The target was a PadR family transcriptional regulator from Lactobacillus: MAIQIQTRLLEGTVLAFINQEDLYGYALTQQVQAVFNISESTIYPVLRRLKKEKYLVTYDEPFQGRNRRYYKITKAGKVELQIINAEWNEFKTKVDQVYRKKVNY

The starting binder was a nanobody: EVQLVESGGGLVKPGGSLRLSCAASGFTFSDHLMAWFRQAPGKEREFVSAITPGGSAVYADSVKGRFTISRDNAKNSLYLQMNSLRAEDTAVYYCAAKLKKYGSIRNPDANVWGQGTLVTVSS

Co-folded model of the target and the binder:
Amino acid sequence: MAIQIQTRLLEGTVLAFINQEDLYGYALTQQVQAVFNISESTIYPVLRRLKKEKYLVTYDEPFQGRNRRYYKITKAGKVELQIINAEWNEFKTKVDQVYRKKVNY
Amino acid sequence: EVQLVESGGGLVKPGGSLRLSCAASGFTFSDHLMAWFRQAPGKEREFVSAITPGGSAVYADSVKGRFTISRDNAKNSLYLQMNSLRAEDTAVYYCAAKLKKYGSIRNPDANVWGQGTLVTVSS
Repeated sequence: MAIQIQTRLLEGTVLAFINQEDLYGYALTQQVQAVFNISESTIYPVLRRLKKEKYLVTYDEPFQGRNRRYYKITKAGKVELQIINAEWNEFKTKVDQVYRKKVNY
Repeated sequence: EVQLVESGGGLVKPGGSLRLSCAASGFTFSDHLMAWFRQAPGKEREFVSAITPGGSAVYADSVKGRFTISRDNAKNSLYLQMNSLRAEDTAVYYCAAKLKKYGSIRNPDANVWGQGTLVTVSS
């Protein structure tokens, strides 16, 4: 079975994509799914929580007779992304140290 | 009782340096993300820097390359070395801790705060 992405890292993934450009929900979902095999039902609760914590804000933009809801990263969201990246590097280092030890069969 | 006590603020000329300290008590310091925030007169409190329990640092863009956050877990102390100070760095600087039951460190209302130390950068 493949390793599944941890929720904290998925939060970082979502913030990282939106940090590159403002995205509406479907576009964000497509970008995340290009990298990770996860469902919309996993992604949308993350968006909701990141907005509740004020790491994201939303605005609506008219498009072809409908409104699209865009997500925009806040200053606090950019700081949170940097913290998640630091946490990931610390975690990765610990895992790599364990894996560098020889495994006997 | 949880306490955070800042020190090391003062008056300094532009281009100068200061080192802030924060003494922490009443919680397991080594388990918590620690941060510095600042508040200039008439402005909202803003994030300056954070440091993880493992020692990884994060900085606001406005201070990156000039400020260095550090911690000494054995002494329950948080530090901020501020170099190349500018007039816009003038503010009250606050030590902050995110305790697990208080939510996010980036949410000012959820953090435990010190009383602050004043830094004035002026000719």

The site was mostly helical. The binder's Leu33 (CDR1), Phe47 (framework) and Val58 (CDR2) covered a patch formed by target Val79, Gln82 and Ile83. Thr52 and Ser56 in CDR2 hydrogen bonded to target Glu90. In CDR3, Ser104 hydrogen bonded to target Tyr55, and Arg106 rested against target Ala76.

Numbering runs sequentially along each chain rather than following an antibody scheme. All structures and outcomes here were computed, and none was confirmed by experiment. Each candidate mutated the baseline, the best binder up to that point.

## Candidate 1: position 52

Thr52Tyr in CDR2 was predicted to destabilize the complex. Threonine had hydrogen bonded to target Glu90, and the mutant could not be placed reliably. Tyrosine also carries a hydroxyl, but probably holds it too far out for the same bond.

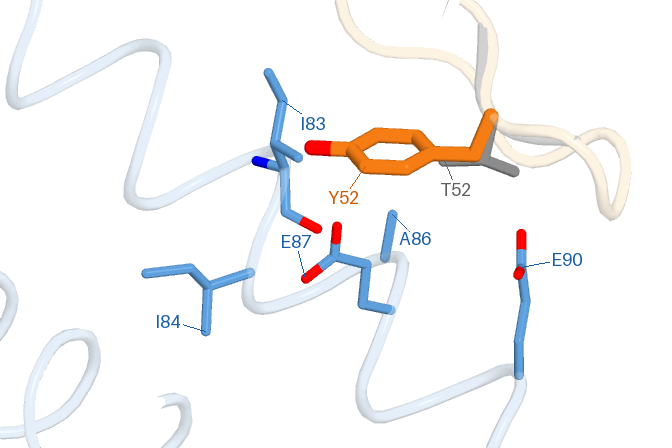
Thr52Tyr on the earlier pose near target Glu87 and Glu90, with the old side chain gray, the new one orange and target residues blue. In every panel, a dashed line is a polar contact in that particular model; the text follows the consensus of the predictions, so the two can differ.

## Candidate 2: positions 54 and 58

Together, Gly54Tyr and Val58Phe in CDR2 were predicted to destabilize the complex. Gly54 had grazed target Glu90, while Val58 had sat against target Gln82 and Ile83. No dependable pose emerged, and either new ring might have crowded the interface.

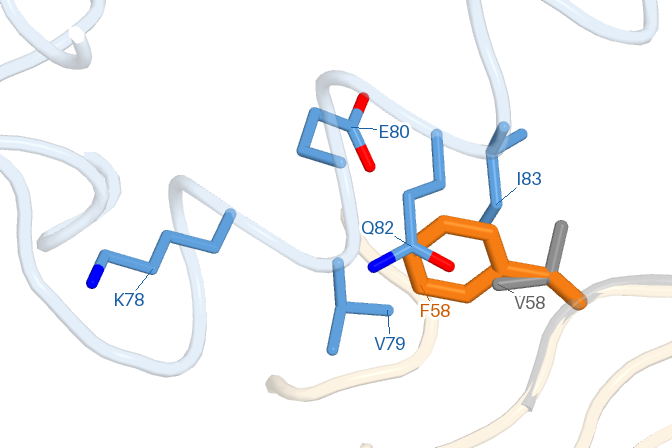
Val58Phe overlaid on the earlier pose, beside target Val79, Gln82 and Ile83.

## Candidate 3: position 58

Val58Met alone was predicted to be destabilizing, and it left the binding geometry uncertain. Methionine is hydrophobic but longer than valine, suggesting that the surface at target Gln82 and Ile83 suited a compact side chain.

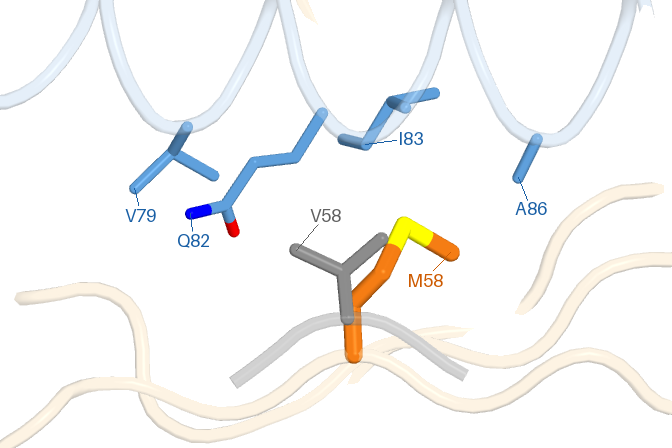
Val58Met with target Val79, Gln82, Ile83 and Ala86.

## Candidate 4: positions 57 and 103

Ala57Gly in CDR2 and Gly103Lys in CDR3 were predicted to stabilize the complex, and both entered the baseline. Position 57 made no lasting contact in either form, while Lys103 newly brushed target Glu53. The binder shifted, losing Ser104's hydrogen bond to target Tyr55 and Arg106's contact with target Ala76. Charge attraction may have helped, but neither mutation was tested alone.

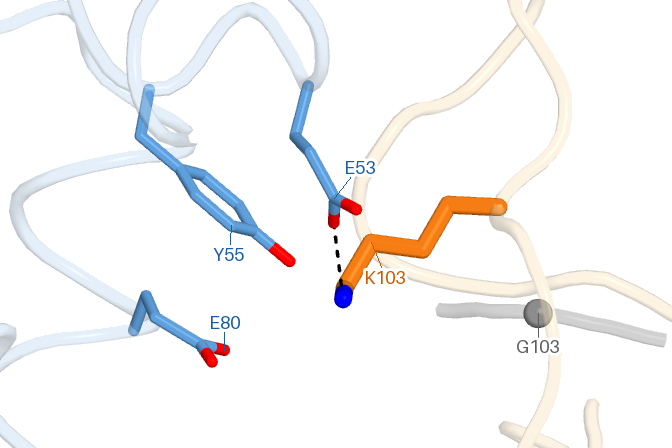
Gly103Lys with target Glu53, Tyr55 and Glu80.

## Candidate 5: positions 98 and 103

The CDR3 pair Lys98Tyr and Lys103Ile was predicted to destabilize the complex severely. Lys98, although near the positive target Arg8, had formed a salt bridge with target Glu80 and a hydrogen bond with target Tyr55. Lys103 had just reached target Glu53. Removing both charges from beside these acids plausibly explains why no reliable pose remained.

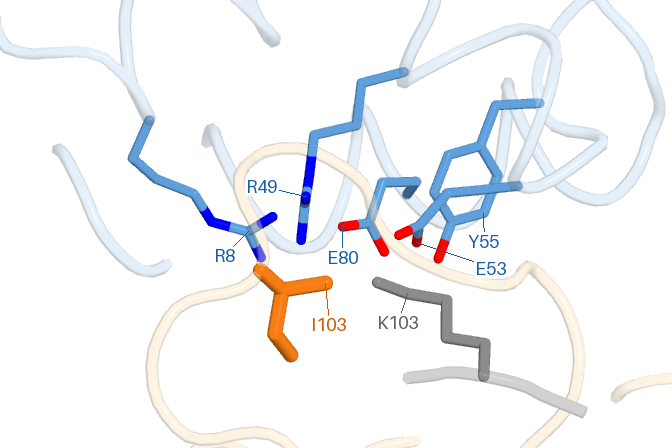
Lys103Ile on the earlier pose, with target Arg49, Glu53, Tyr55 and Glu80.

## Candidate 6: positions 53 and 102

Combining Pro53Val in CDR2 with Tyr102Arg in CDR3 was predicted to stabilize the complex, so both were carried forward. The pose moved, but neither position touched the target consistently before or after. The contacts did not explain the gain.

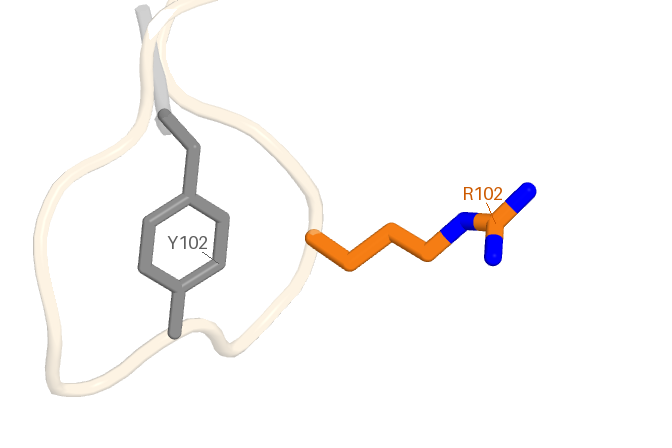
Tyr102Arg with the old binder overlaid on the new pose and no target residue close enough to draw.

## Candidate 7: positions 59 and 108

Tyr59Ser in CDR2 and Pro108Arg in CDR3 left predicted stability about the same and were not kept. Position 59 still skimmed target Gln82, while position 108 lost a faint contact with target Glu53. Both appeared peripheral.

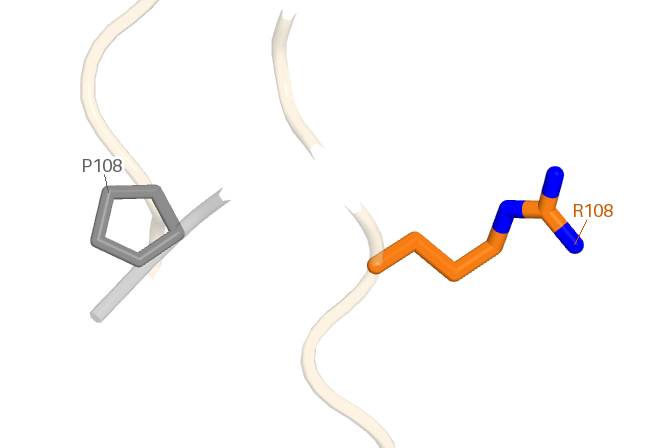
Pro108Arg with the old binder on the new pose and no target residue in drawing range.

## Candidate 8: positions 54 and 55

Gly54Phe with Gly55Arg in CDR2 was predicted to destabilize the complex. Both glycines had lightly touched target Glu90. In a shifted pose, Arg55 did likewise, Phe54 lay against target Glu90 and Lys94, and binder Thr52 added packing against that glutamate. The extra contact may have cost the loop a shape that glycine allowed.

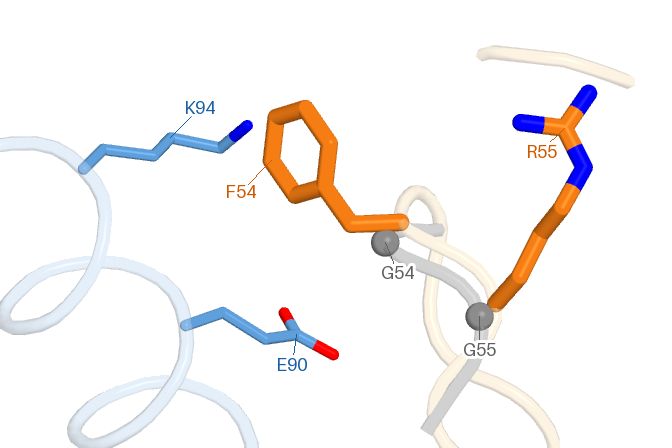
Gly54Phe and Gly55Arg beside target Glu90 and Lys94.

## Candidate 9: position 59

Predicted stability was essentially unchanged by Tyr59Phe, and the baseline stood. The pose shifted, but either ring only grazed target Gln82, so the hydroxyl seemed dispensable.

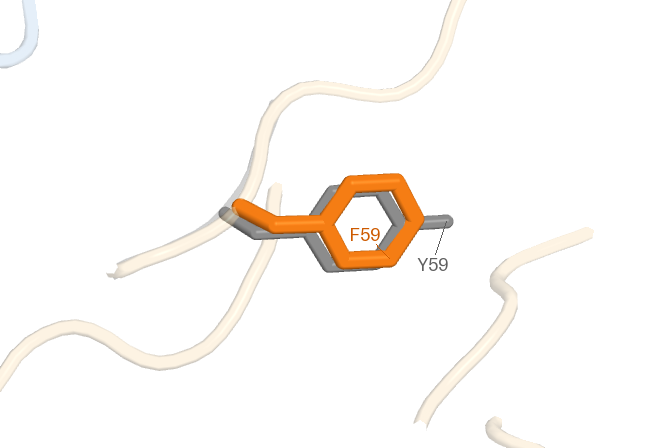
Tyr59Phe, with no target residue near enough to show.

## Candidate 10: positions 54 and 108

Gly54Ala and Pro108Val were predicted to be roughly neutral together and were not adopted. Alanine made fuller contact with target Glu90, while valine lost proline's light touch on target Glu53. A methyl group at 54 seemed tolerable, though opposing effects could have cancelled.

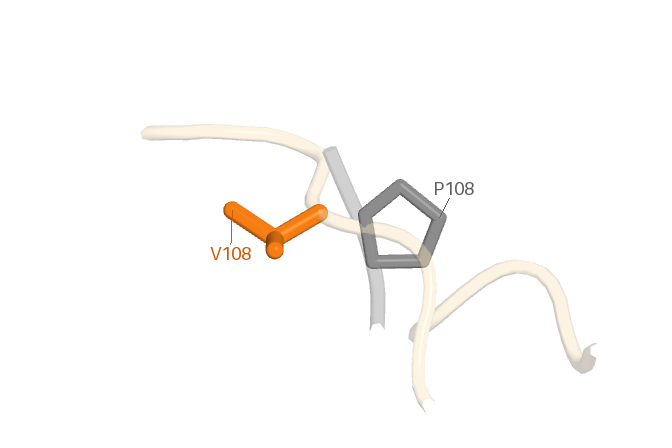
Pro108Val, with no target residue close enough to appear.

## Candidate 11: position 54

On its own, Gly54Asp was predicted to destabilize the complex. The binder shifted, and aspartate formed a salt bridge with target Lys94 but also pressed against target Glu90, which glycine had only brushed. Repulsion between the acids, or lost backbone freedom, may have outweighed the bridge.

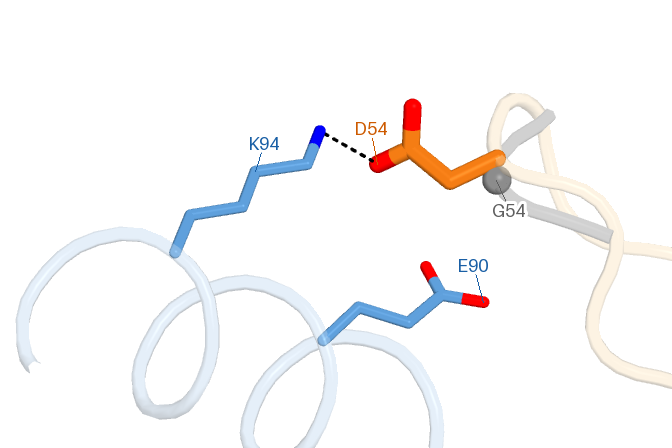
Gly54Asp with target Glu90 and Lys94.

## Candidate 12: position 58

Val58Trp was predicted to destabilize the complex greatly. Valine's fit against target Gln82 and Ile83 gave way to an unresolved pose. Alongside the methionine and phenylalanine candidates, this pointed to limited room at 58.

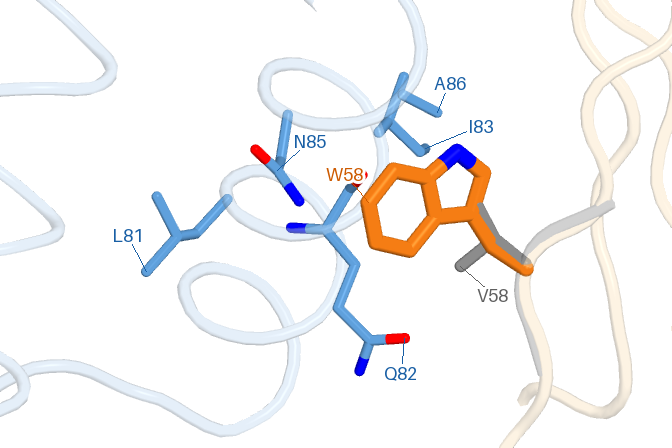
Val58Trp laid onto the earlier pose, near target Gln82, Ile83 and Ala86.

## Candidate 13: position 106

Arg106Phe in CDR3 was predicted to stabilize the complex and joined the baseline. Arginine had sat near the similarly charged target Lys52, whereas phenylalanine settled onto target Ala76 and Val79. Trading repulsion for hydrophobic contact probably helped. As the pose adjusted, binder Arg102 gained a backbone hydrogen bond to target Arg49, despite bringing like charges close, and binder Ser104 gained one to target Glu53.

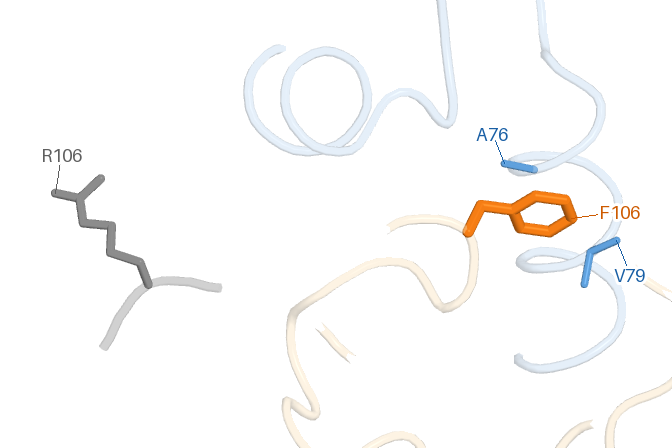
Arg106Phe by target Ala76 and Val79, with the old binder laid onto the new pose.

## Candidate 14: positions 54 and 106

Destabilization was predicted for Gly54Glu with Phe106Ser. Glu54 bridged to target Lys94 and leaned on target Glu90, as binder Ser56 now did too. Ser106 still contacted target Ala76 but no longer Val79. Binder Ser104 also lost its backbone bond to target Glu53, and binder Lys98 approached the positive target Arg8. Either the added acid or the missing ring could have been responsible.

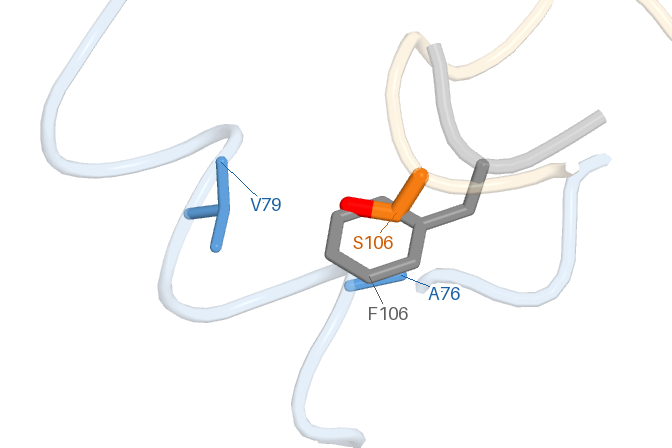
Phe106Ser beside target Ala76 and Val79.

## Candidate 15: position 104

Ser104Gly in CDR3 was predicted to destabilize the complex. The backbone bond to target Glu53 survived, but packing against target Tyr55 disappeared, as did binder Arg102's backbone bond to target Arg49. Serine's small side chain may have steadied this stretch of loop.

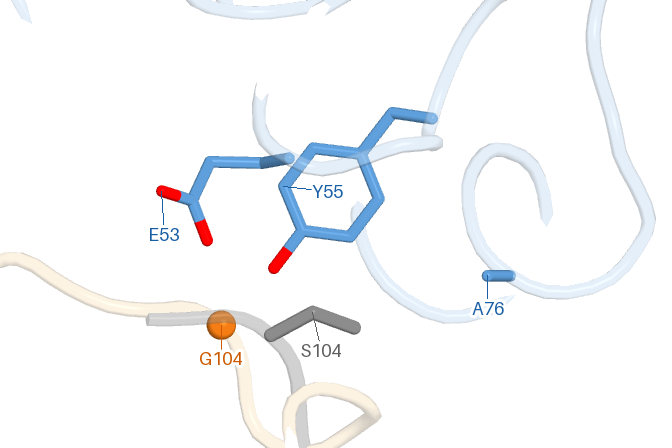
Ser104Gly with target Glu53, Tyr55 and Ala76.

## Candidate 16: positions 52 and 102

Thr52Tyr and the reversion Arg102Tyr were predicted to destabilize the complex sharply. Thr52 had bonded to target Glu90, and Arg102 had held target Arg49 through packing and a backbone bond. The mutant gave no trustworthy pose. Since Thr52Tyr was already unfavorable on the starting binder, the reversion's share remained unclear.

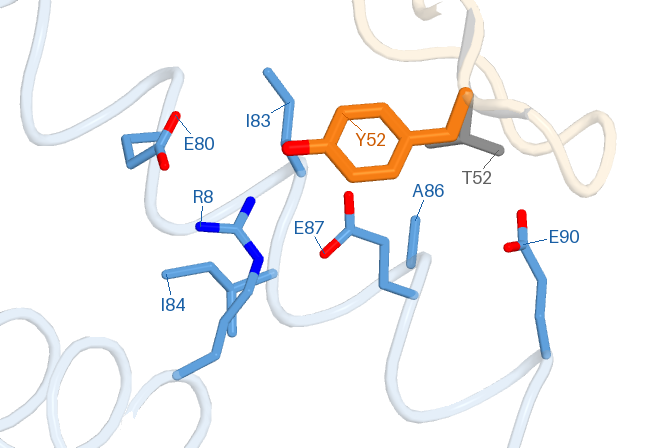
Thr52Tyr superimposed on the earlier pose, near target Ile83, Glu87 and Glu90.

## Candidate 17: positions 56 and 104

A large destabilization was predicted for Ser56His in CDR2 with Ser104Glu in CDR3. His56 rested on target Ala86 instead of hydrogen bonding to target Glu90. Glu104 stayed against target Tyr55 but lost the backbone bond to target Glu53, and binder Arg102 lost its bond to target Arg49. Disrupting both loops' polar contacts probably accounted for the effect.

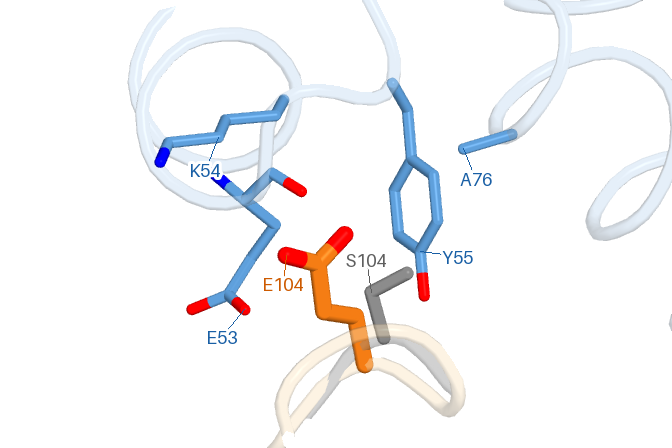
Ser104Glu with target Glu53, Lys54, Tyr55 and Ala76.

## What the predictions favor

Candidate 13 was the best overall, with a complex predicted to be far more stable than the starting one. It carried Pro53Val, Ala57Gly, Tyr102Arg, Gly103Lys and Arg106Phe.

Its sequence was: EVQLVESGGGLVKPGGSLRLSCAASGFTFSDHLMAWFRQAPGKEREFVSAITVGGSGVYADSVKGRFTISRDNAKNSLYLQMNSLRAEDTAVYYCAAKLKKRKSIFNPDANVWGQGTLVTVSS

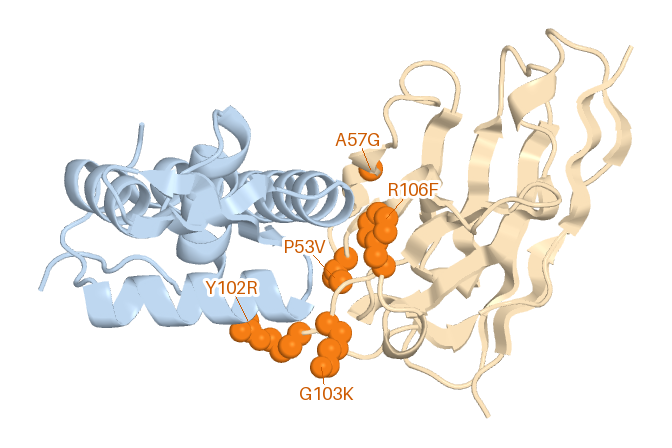
The whole final complex, with the target pale blue, the binder pale orange and side chains that differ from the start as orange spheres.

The predictions favor hydrophobic cover for target Ala76, Val79 and Ile83, supplied by binder Leu33, Phe47, a compact Val58 and Phe106. Of the retained mutations, only Arg106Phe showed its benefit in isolation.

Around that patch, they favor small hydroxyl side chains at binder 52 and 56 for target Glu90, and serine at 104 against target Tyr55. Lysines at 98 and 103 appear to suit target Glu80 and Glu53, with Lys103 forming a salt bridge in the final model, while Arg102 adds a backbone bond to target Arg49.

They argue against bulk at binder 52 or 58, large or acidic residues at 54, glycine at 104, and removing both of those lysines together.